Shaping a minibinder against a bacterial NIPSNAP family protein

The target is a bacterial protein of the NIPSNAP family, or possibly one domain of it. The site of interest combines beta strands, neighboring helices and loops, and it offers a mixture of hydrophobic side chains, charged groups and exposed backbone. The binder is a helical minibinder of 94 residues.

Target sequence: MINQLRLYTINPDLRDEFLARFEKHAARIMRDKYGFNILAMWLSGESARLRFIYLLSWTDKTAMNNSWAEFMADEEWRTIKKQFQEATPEPVLSIEDIVLEAAEFSSPL

Starting binder sequence: SVLGMSSSELEAEFEGLSNREKFEKAERLLEELKREMEAEGIDGGPYLINAEEALDIAREELESSPDTESPHASIIVDNLIAQLKRLAAAAQPK

The predicted pose of the binder on its target:
Amino acid sequence: MINQLRLYTINPDLRDEFLARFEKHAARIMRDKYGFNILAMWLSGESARLRFIYLLSWTDKTAMNNSWAEFMADEEWRTIKKQFQEATPEPVLSIEDIVLEAAEFSSPL
Amino acid sequence: SVLGMSSSELEAEFEGLSNREKFEKAERLLEELKREMEAEGIDGGPYLINAEEALDIAREELESSPDTESPHASIIVDNLIAQLKRLAAAAQPK
Repeated sequence: MINQLRLYTINPDLRDEFLARFEKHAARIMRDKYGFNILAMWLSGESARLRFIYLLSWTDKTAMNNSWAEFMADEEWRTIKKQFQEATPEPVLSIEDIVLEAAEFSSPL
Repeated sequence: SVLGMSSSELEAEFEGLSNREKFEKAERLLEELKREMEAEGIDGGPYLINAEEALDIAREELESSPDTESPHASIIVDNLIAQLKRLAAAAQPK
């Protein structure tokens, strides 16, 4: 079991547009088509440094890499991103990704 | 070869370039790095996922933006370069 922490820095002017796209499309496709186990999703920070943070769980790195590759190739998701960007600048400014192993003394997730 | 480049060597490849030029070069370097990694049996893991996602984000921004040299576009393109550097560092032997 490993975890994956994803931290997006979001253009605060596009906060609502990003959240709508993630909720209605990205998270749904991740969960429903590709079996992503998203444990939690958070917003953090002030409007000058707005972050969207989410935590995933995977059996191992191979499962993680395979599911991400399938999600990134998904035709519905590709179409949604393309249509979104015809009307709206890209809201995600940067991405940080941290792969994690639980410390032995941690409470279970 | 890209696989043998340090972060400072990679960064130097982008000096003085416009955002569109940076994107085009990053796309070529990423493709070359991917081929080299495959030939050496190196798995980029999450770093490869992030680099490819950053490339897609930058492509879509540059195709849709009325000003490809805006500060907003620059932040997105600079993130692509940062992700390429992270991937290359992760792919180094040891």

Every structure and binding effect described here is inferred by computation, and none has been measured. Each variant is made from the best design so far and compared with it, and substitutions are always in the binder. We begin with a design that cannot be placed on the target with confidence.

What happens if we combine Glu53Leu and Glu61Asp, making one acidic side chain on the binder's third helix hydrophobic and shortening another?

Result: The variant is predicted to bind worse. Neither it nor the starting design has a reliable pose, so contacts cannot explain the difference, and we cannot separate the two substitutions. We keep the starting design.

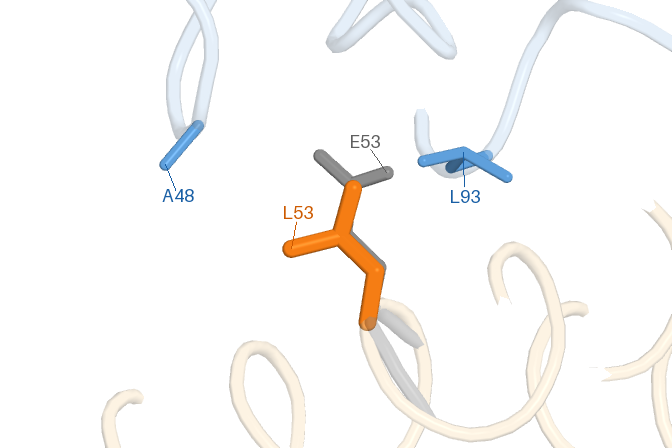
Glu53Leu is shown with target Ala48 and Leu93, the old binder laid onto the new pose, with the old side chain gray, the new one orange and target residues blue. Each close-up shows one of several predicted models, with close polar atoms joined by dashes; the text goes by what most predictions agree on, which may be fewer bonds.

What does Glu60Ala do, trimming an acidic side chain on the same helix to a methyl group?

Result: Predicted affinity is higher. The binder now takes a defined position, with Ala60 resting against target Gln85. Alanine favors helices and takes little room, and removing a negative charge near target Glu90 may also help. Glu60Ala is carried forward.

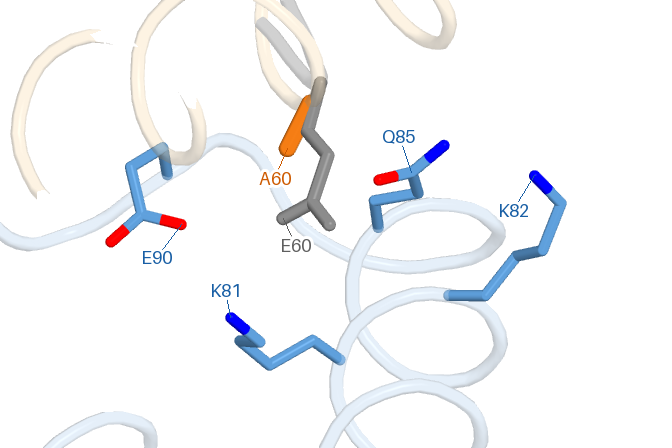
Glu60Ala is shown with target Lys81, Lys82, Gln85 and Glu90.

Turning to the fourth helix, how does Gln83Tyr fare?

Result: This variant is predicted to bind far more weakly, so Gln83 stays. The glutamine makes a hydrogen bond to the backbone of target Ile95, whereas the tyrosine variant cannot be placed reliably. A large, rigid ring may fit poorly against this strand.

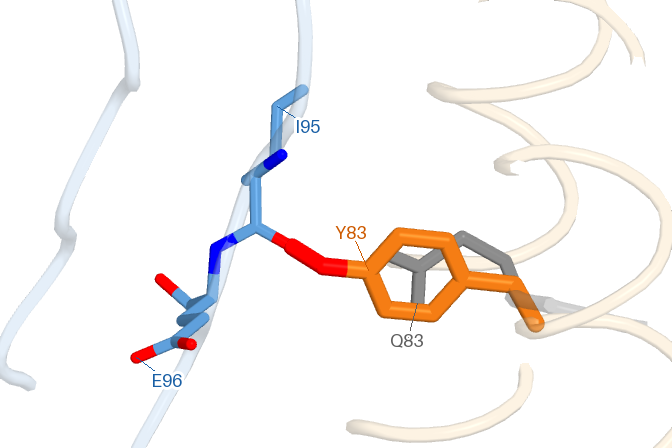
Gln83Tyr is shown with target Ile95 and Glu96.

What should we expect from Asp43Ser, in a loop, together with Asp56Pro, in the third helix?

Result: The pair is computed to be strongly unfavorable and is dropped. Asp43 only grazes target Asn65, while Asp56 forms a salt bridge with target Lys81. After the change, the pose is uncertain. Proline lacks the backbone NH that bonds within a helix, which makes it the likelier cause, though neither substitution is tested alone.

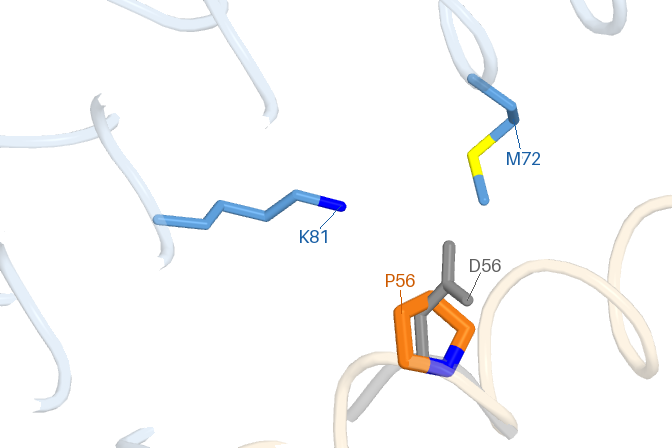
Asp56Pro is shown with target Met72 and Lys81, the variant laid onto the earlier pose.

Suppose Ile57Gln and Glu63Met make one position on the third helix polar and another hydrophobic. Which way does the prediction move?

Result: Predicted affinity is much lower, and neither is kept. Ile57 lies against target Glu90, Val92 and Ile95, and Glu63 hydrogen-bonds to target Gln85. The variant has no dependable placement. A polar amide may be a poor replacement for the isoleucine's hydrocarbon, but the methionine could contribute too.

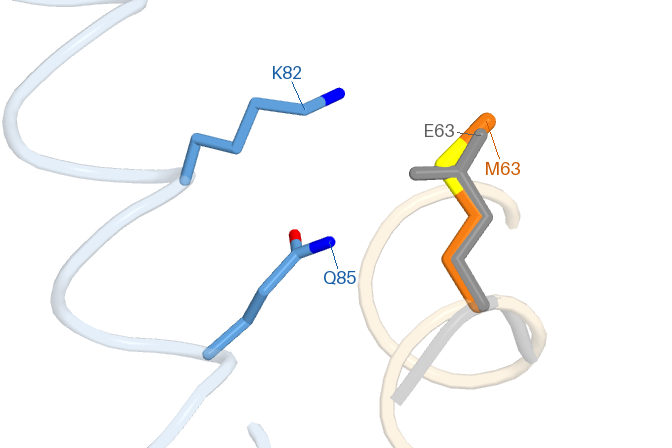
Glu63Met is shown with target Lys82 and Gln85, the variant laid onto the earlier pose.

What follows if Glu61Arg reverses a charge on the third helix?

Result: The variant is predicted to bind far more tightly. Glu61 hydrogen-bonds to the backbone of target Glu90, while Arg61 only brushes that residue, so direct contact does not explain the gain. A plausible reason is electrostatic, since a positive charge replaces a negative one beside an acidic target residue.

The interface also shifts. Binder Ile49 meets target Ala69, and binder Asn79 bonds to the backbone of target Ile95. Meanwhile, binder Ile57 leaves target Glu90 and Ile95, and binder His72 loses its bond to the Glu90 backbone. Arg61 joins Ala60 in the best design so far.

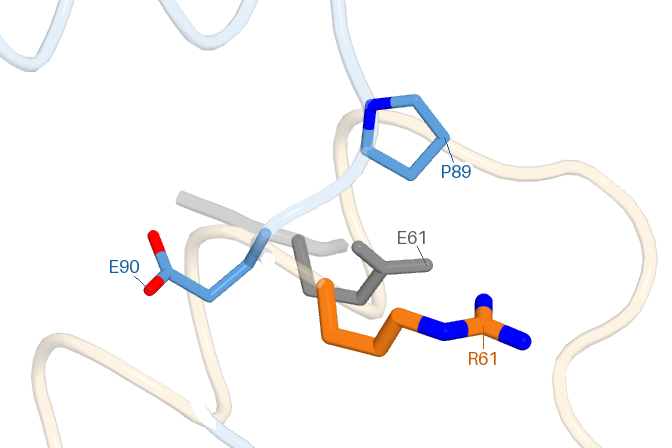
Glu61Arg is shown with target Pro89 and Glu90.

How does the design respond to larger side chains from Ala54Val, on the third helix, and Asn79Tyr, on the fourth?

Result: The predicted effect is strongly negative, and both are set aside. Ala54 makes only glancing contact with target Ile95, while Asn79 sits against target Ser94 and hydrogen-bonds to the Ile95 backbone. With both enlarged, no convincing pose emerges. Either could crowd the strand, and tyrosine is unlikely to reproduce the short amide's bonding geometry.

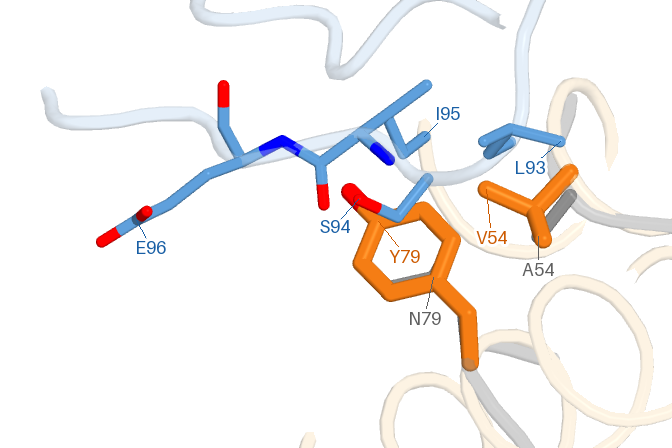
Asn79Tyr and Ala54Val are shown with target Leu93, Ser94, Ile95 and Glu96, the variant laid onto the earlier pose.

Back at position 56, what does Asp56Tyr do on its own?

Result: It is predicted to bind much worse, so Asp56 remains. The salt bridge to target Lys81 gives way to packing against that lysine and a hydrogen bond to target Gln85. Binder Glu63 loses its own bond to Gln85, while binder Asn50 gains one to target Asp97. The new contacts apparently do not repay the lost charge pairing or the added bulk.

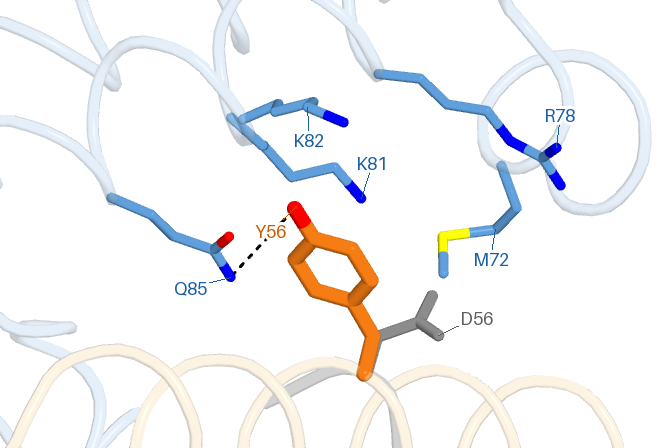
Asp56Tyr is shown with target Met72, Arg78, Lys81, Lys82 and Gln85.

What if Arg61Gln leaves position 61 polar but uncharged?

Result: Predicted affinity is lower. Gln61 hydrogen-bonds to the backbone of target Glu90, a residue that arginine hardly contacts. Binder Ile57 regains target Glu90 and Ile95, and binder Ile76 reaches Glu90, but binder Asn79 loses its bond to the Ile95 backbone. Arginine's advantage over both glutamate and glutamine suggests that the positive charge itself is useful, and we keep it.

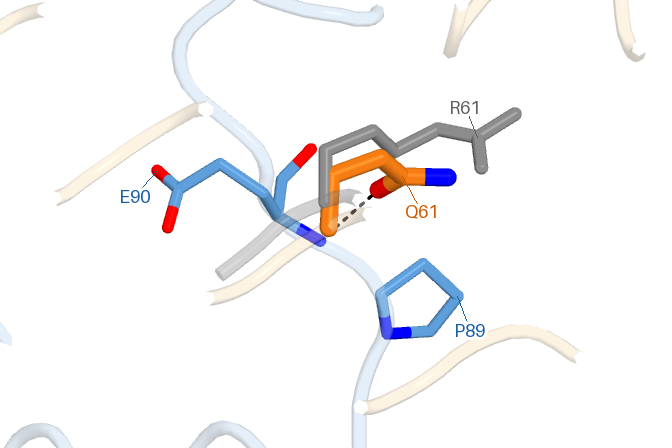
Arg61Gln is shown with target Pro89 and Glu90.

On the fourth helix, what comes of enlarging a hydrophobic side chain with Ile76Trp?

Result: The substitution is computed to be highly unfavorable and is not kept. Ile76 rests on target Leu93, but with tryptophan the binder's position becomes uncertain. There is probably too little room for an indole ring this close to the strand.

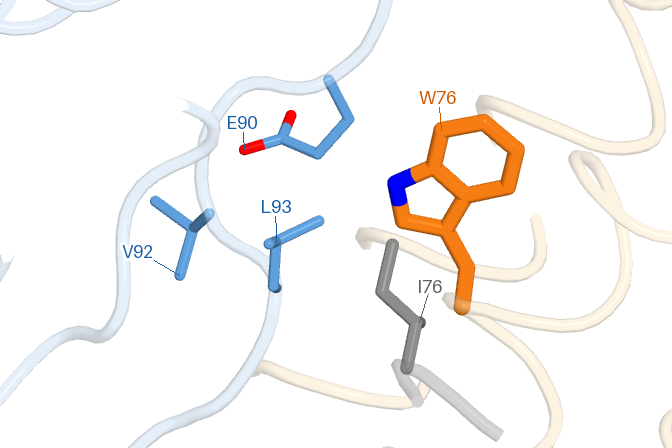
Ile76Trp is shown with target Glu90, Val92 and Leu93.

How about a positive charge on the third helix, through Ile57Lys?

Result: The variant is predicted to bind much more weakly, and Ile57 stays. Isoleucine makes a hydrophobic contact with target Val92, and the lysine variant has no trustworthy pose. Burying a charge there is probably costly. The earlier variant containing Ile57Gln is consistent with this preference for a nonpolar side chain.

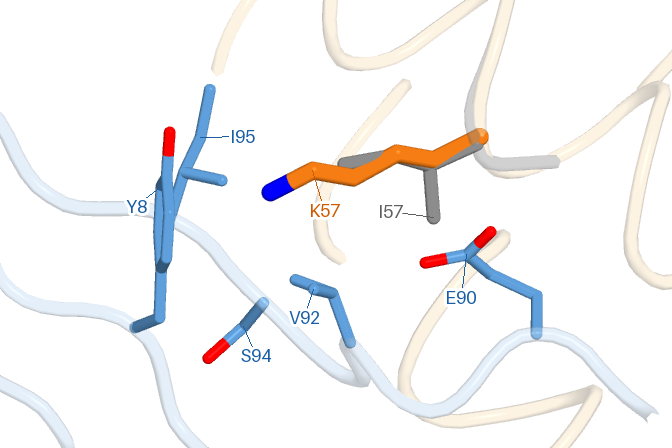
Ile57Lys is shown with target Tyr8, Glu90, Val92, Ser94 and Ile95, the variant laid onto the earlier pose.

Near the beginning of the third helix, what is the effect of Pro46Ile?

Result: The predicted effect is positive. Pro46 touches target Met64 and Val99. Ile46 keeps Met64, exchanges Val99 for Trp68, and hydrogen-bonds through its backbone to target Asn65. Binder Ile49 also gains contact with target Met72. Isoleucine may fill this hydrophobic patch better, and it has the backbone NH that proline lacks. Pro46Ile is carried forward.

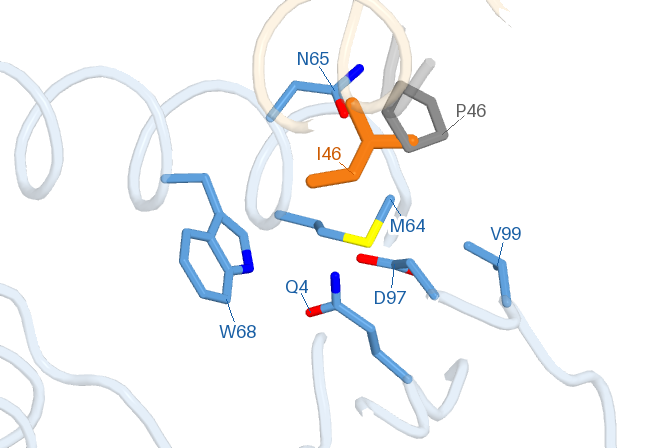
Pro46Ile is shown with target Gln4, Met64, Asn65, Trp68, Asp97 and Val99.

One helical turn along, what does Asn50Lys bring?

Result: Predicted affinity is far lower, so we keep Asn50. The asparagine hydrogen-bonds to target Arg6 and lies against target Asp97, whereas the lysine variant cannot be positioned with confidence. Although lysine could in principle pair with Asp97, its length and its repulsion by Arg6 may outweigh that.

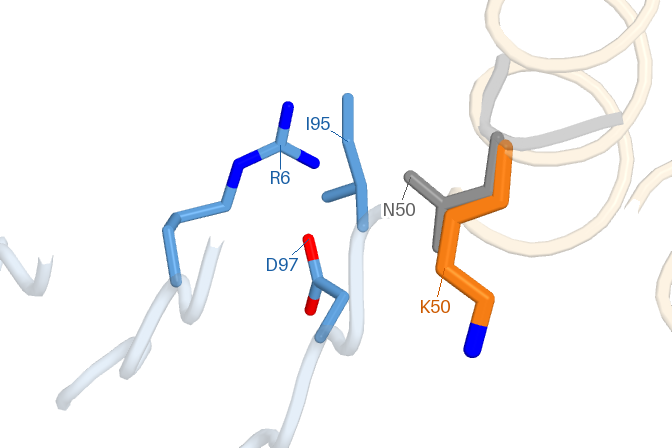
Asn50Lys is shown with target Arg6, Ile95 and Asp97.

Returning to position 60, how does an aromatic ring fare in Ala60Tyr?

Result: This variant is predicted to bind worse. Tyrosine contacts target Gln85 as alanine does, and binder Asn50 gains a hydrogen bond to target Asp97. However, binder Glu53, Asp56 and Glu63 lose their polar links to target Tyr8, Lys81 and Gln85, respectively. The ring may push the helix out of place. Alanine is favored over both glutamate and tyrosine, which suggests that small size matters, and it stays.

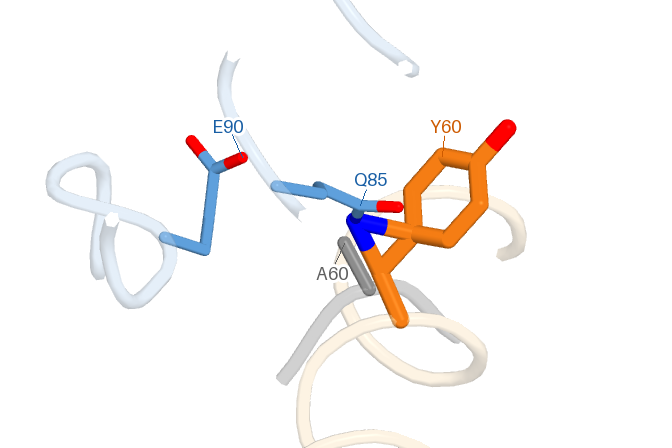
Ala60Tyr is shown with target Gln85 and Glu90.

What happens when Ile76Ser and Gln83Lys are made together on the fourth helix?

Result: The variant is predicted to bind better, and both substitutions are carried forward. Where Ile76 leans on target Leu93, Ser76 hydrogen-bonds to its backbone. Lys83 preserves the glutamine's bond to the target Ile95 backbone, packs against that residue, and adds a salt bridge with target Glu96.

Binder Arg61 now bonds to the backbones of target Glu90 and Val92, while binder Asp56 loses its salt bridge to target Lys81 and binder Glu63 its bond to target Gln85. The small serine may let the binder settle toward the strand, but this comparison cannot divide the credit.

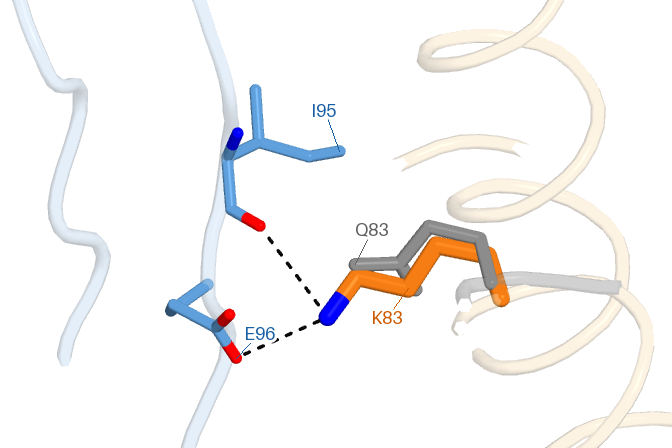
Gln83Lys is shown with target Ile95 and Glu96.

What does Ile57Val do, keeping a branched hydrophobic side chain while removing one carbon?

Result: It is predicted to bind more weakly, so Ile57 is retained. Valine still touches target Val92, and binder Arg86 gains a salt bridge with target Glu96. Yet binder Ile49 and Lys83 lose their packing against target Ala69 and Ile95, respectively, and binder Asn50 loses its bond to target Arg6. Isoleucine's extra reach may help seat the whole interface.

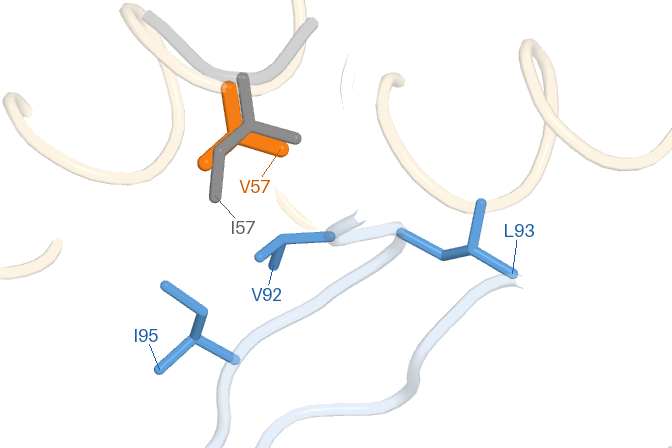
Ile57Val is shown with target Val92, Leu93 and Ile95.

What if Lys83Val exchanges a long, charged side chain for a short, nonpolar one?

Result: Predicted affinity is about the same, and Lys83 stays. Valine gives up the backbone hydrogen bond to target Ile95 and the salt bridge with target Glu96, retaining only a light touch on Ile95. Those exposed interactions may be worth little once competition from water is considered. This hints that Ile76Ser supplies the earlier gain, although it is never tested alone.

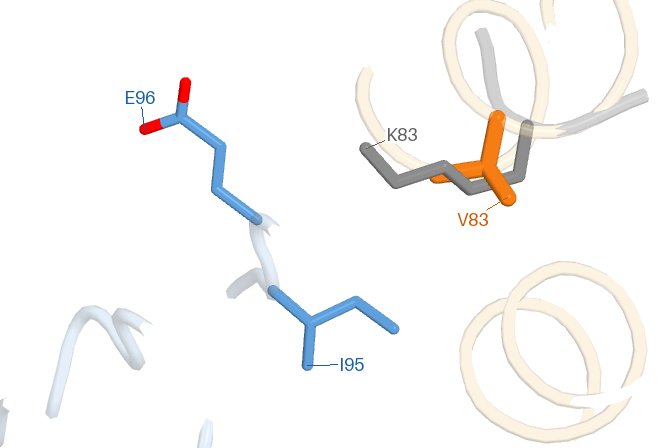
Lys83Val is shown with target Ile95 and Glu96.

In the middle of the third helix, how does Glu53Tyr compare?

Result: The predicted effect is roughly neutral, so Glu53 remains. Glutamate forms a salt bridge with target Arg6, hydrogen-bonds to target Tyr8, and lies against target Met72 and Ile95. Tyrosine loses the polar links but packs against Tyr8, Met72 and Ile95. Binder Asn50 adds contact with target Ile95 and a bond to target Asp97, and binder Ile57 reaches target Leu93. These gains seem to balance the losses.

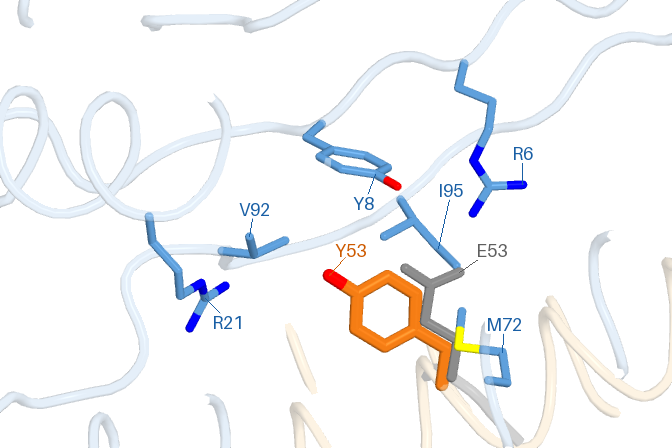
Glu53Tyr is shown with target Arg6, Tyr8, Arg21, Met72, Val92 and Ile95.

The best design overall carries Pro46Ile, Glu60Ala, Glu61Arg, Ile76Ser and Gln83Lys. It is predicted to bind far better than the starting design, and its interface is modelled with confidence.

Final binder sequence: SVLGMSSSELEAEFEGLSNREKFEKAERLLEELKREMEAEGIDGGIYLINAEEALDIARARLESSPDTESPHASISVDNLIAKLKRLAAAAQPK

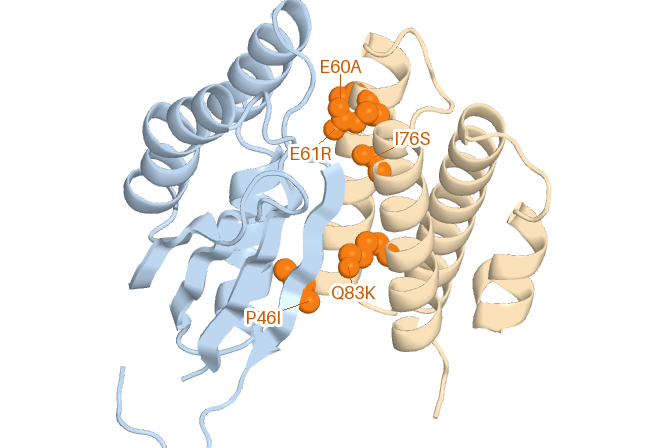
The whole final complex is shown with the target pale blue, the binder pale orange and the side chains that differ from the start as orange spheres.

So what does this target want from a binder? Along the binder's third helix, the predictions favor hydrophobic side chains at Ile46 and Ile49, covering the target patch of Met64, Trp68, Ala69 and Met72, and isoleucine at position 57 against target Val92. Between them, the neutral amide of Asn50 suits target Arg6 and Asp97, while position 53 accepts glutamate or tyrosine. Near target Glu90, they favor a small residue at position 60 and arginine at 61.

Along the fourth helix, the favored arrangement has His72 and Ile75 resting on target Leu93, with the short polar side chains of Ser76 and Asn79 bonding to the backbone of target Leu93 and Ile95. Position 83 takes lysine or valine about equally well.

The predictions disfavor aromatic bulk at binder positions 56, 60, 76 and 83, lysine at 50 or 57, and shortening Ile57. Proline at 56 and tyrosine at 79 are also suspect, though each is seen only alongside another substitution. Overall, they favor side chains whose size and charge suit their surroundings, and an added hydrogen bond or salt bridge does not by itself ensure higher predicted affinity.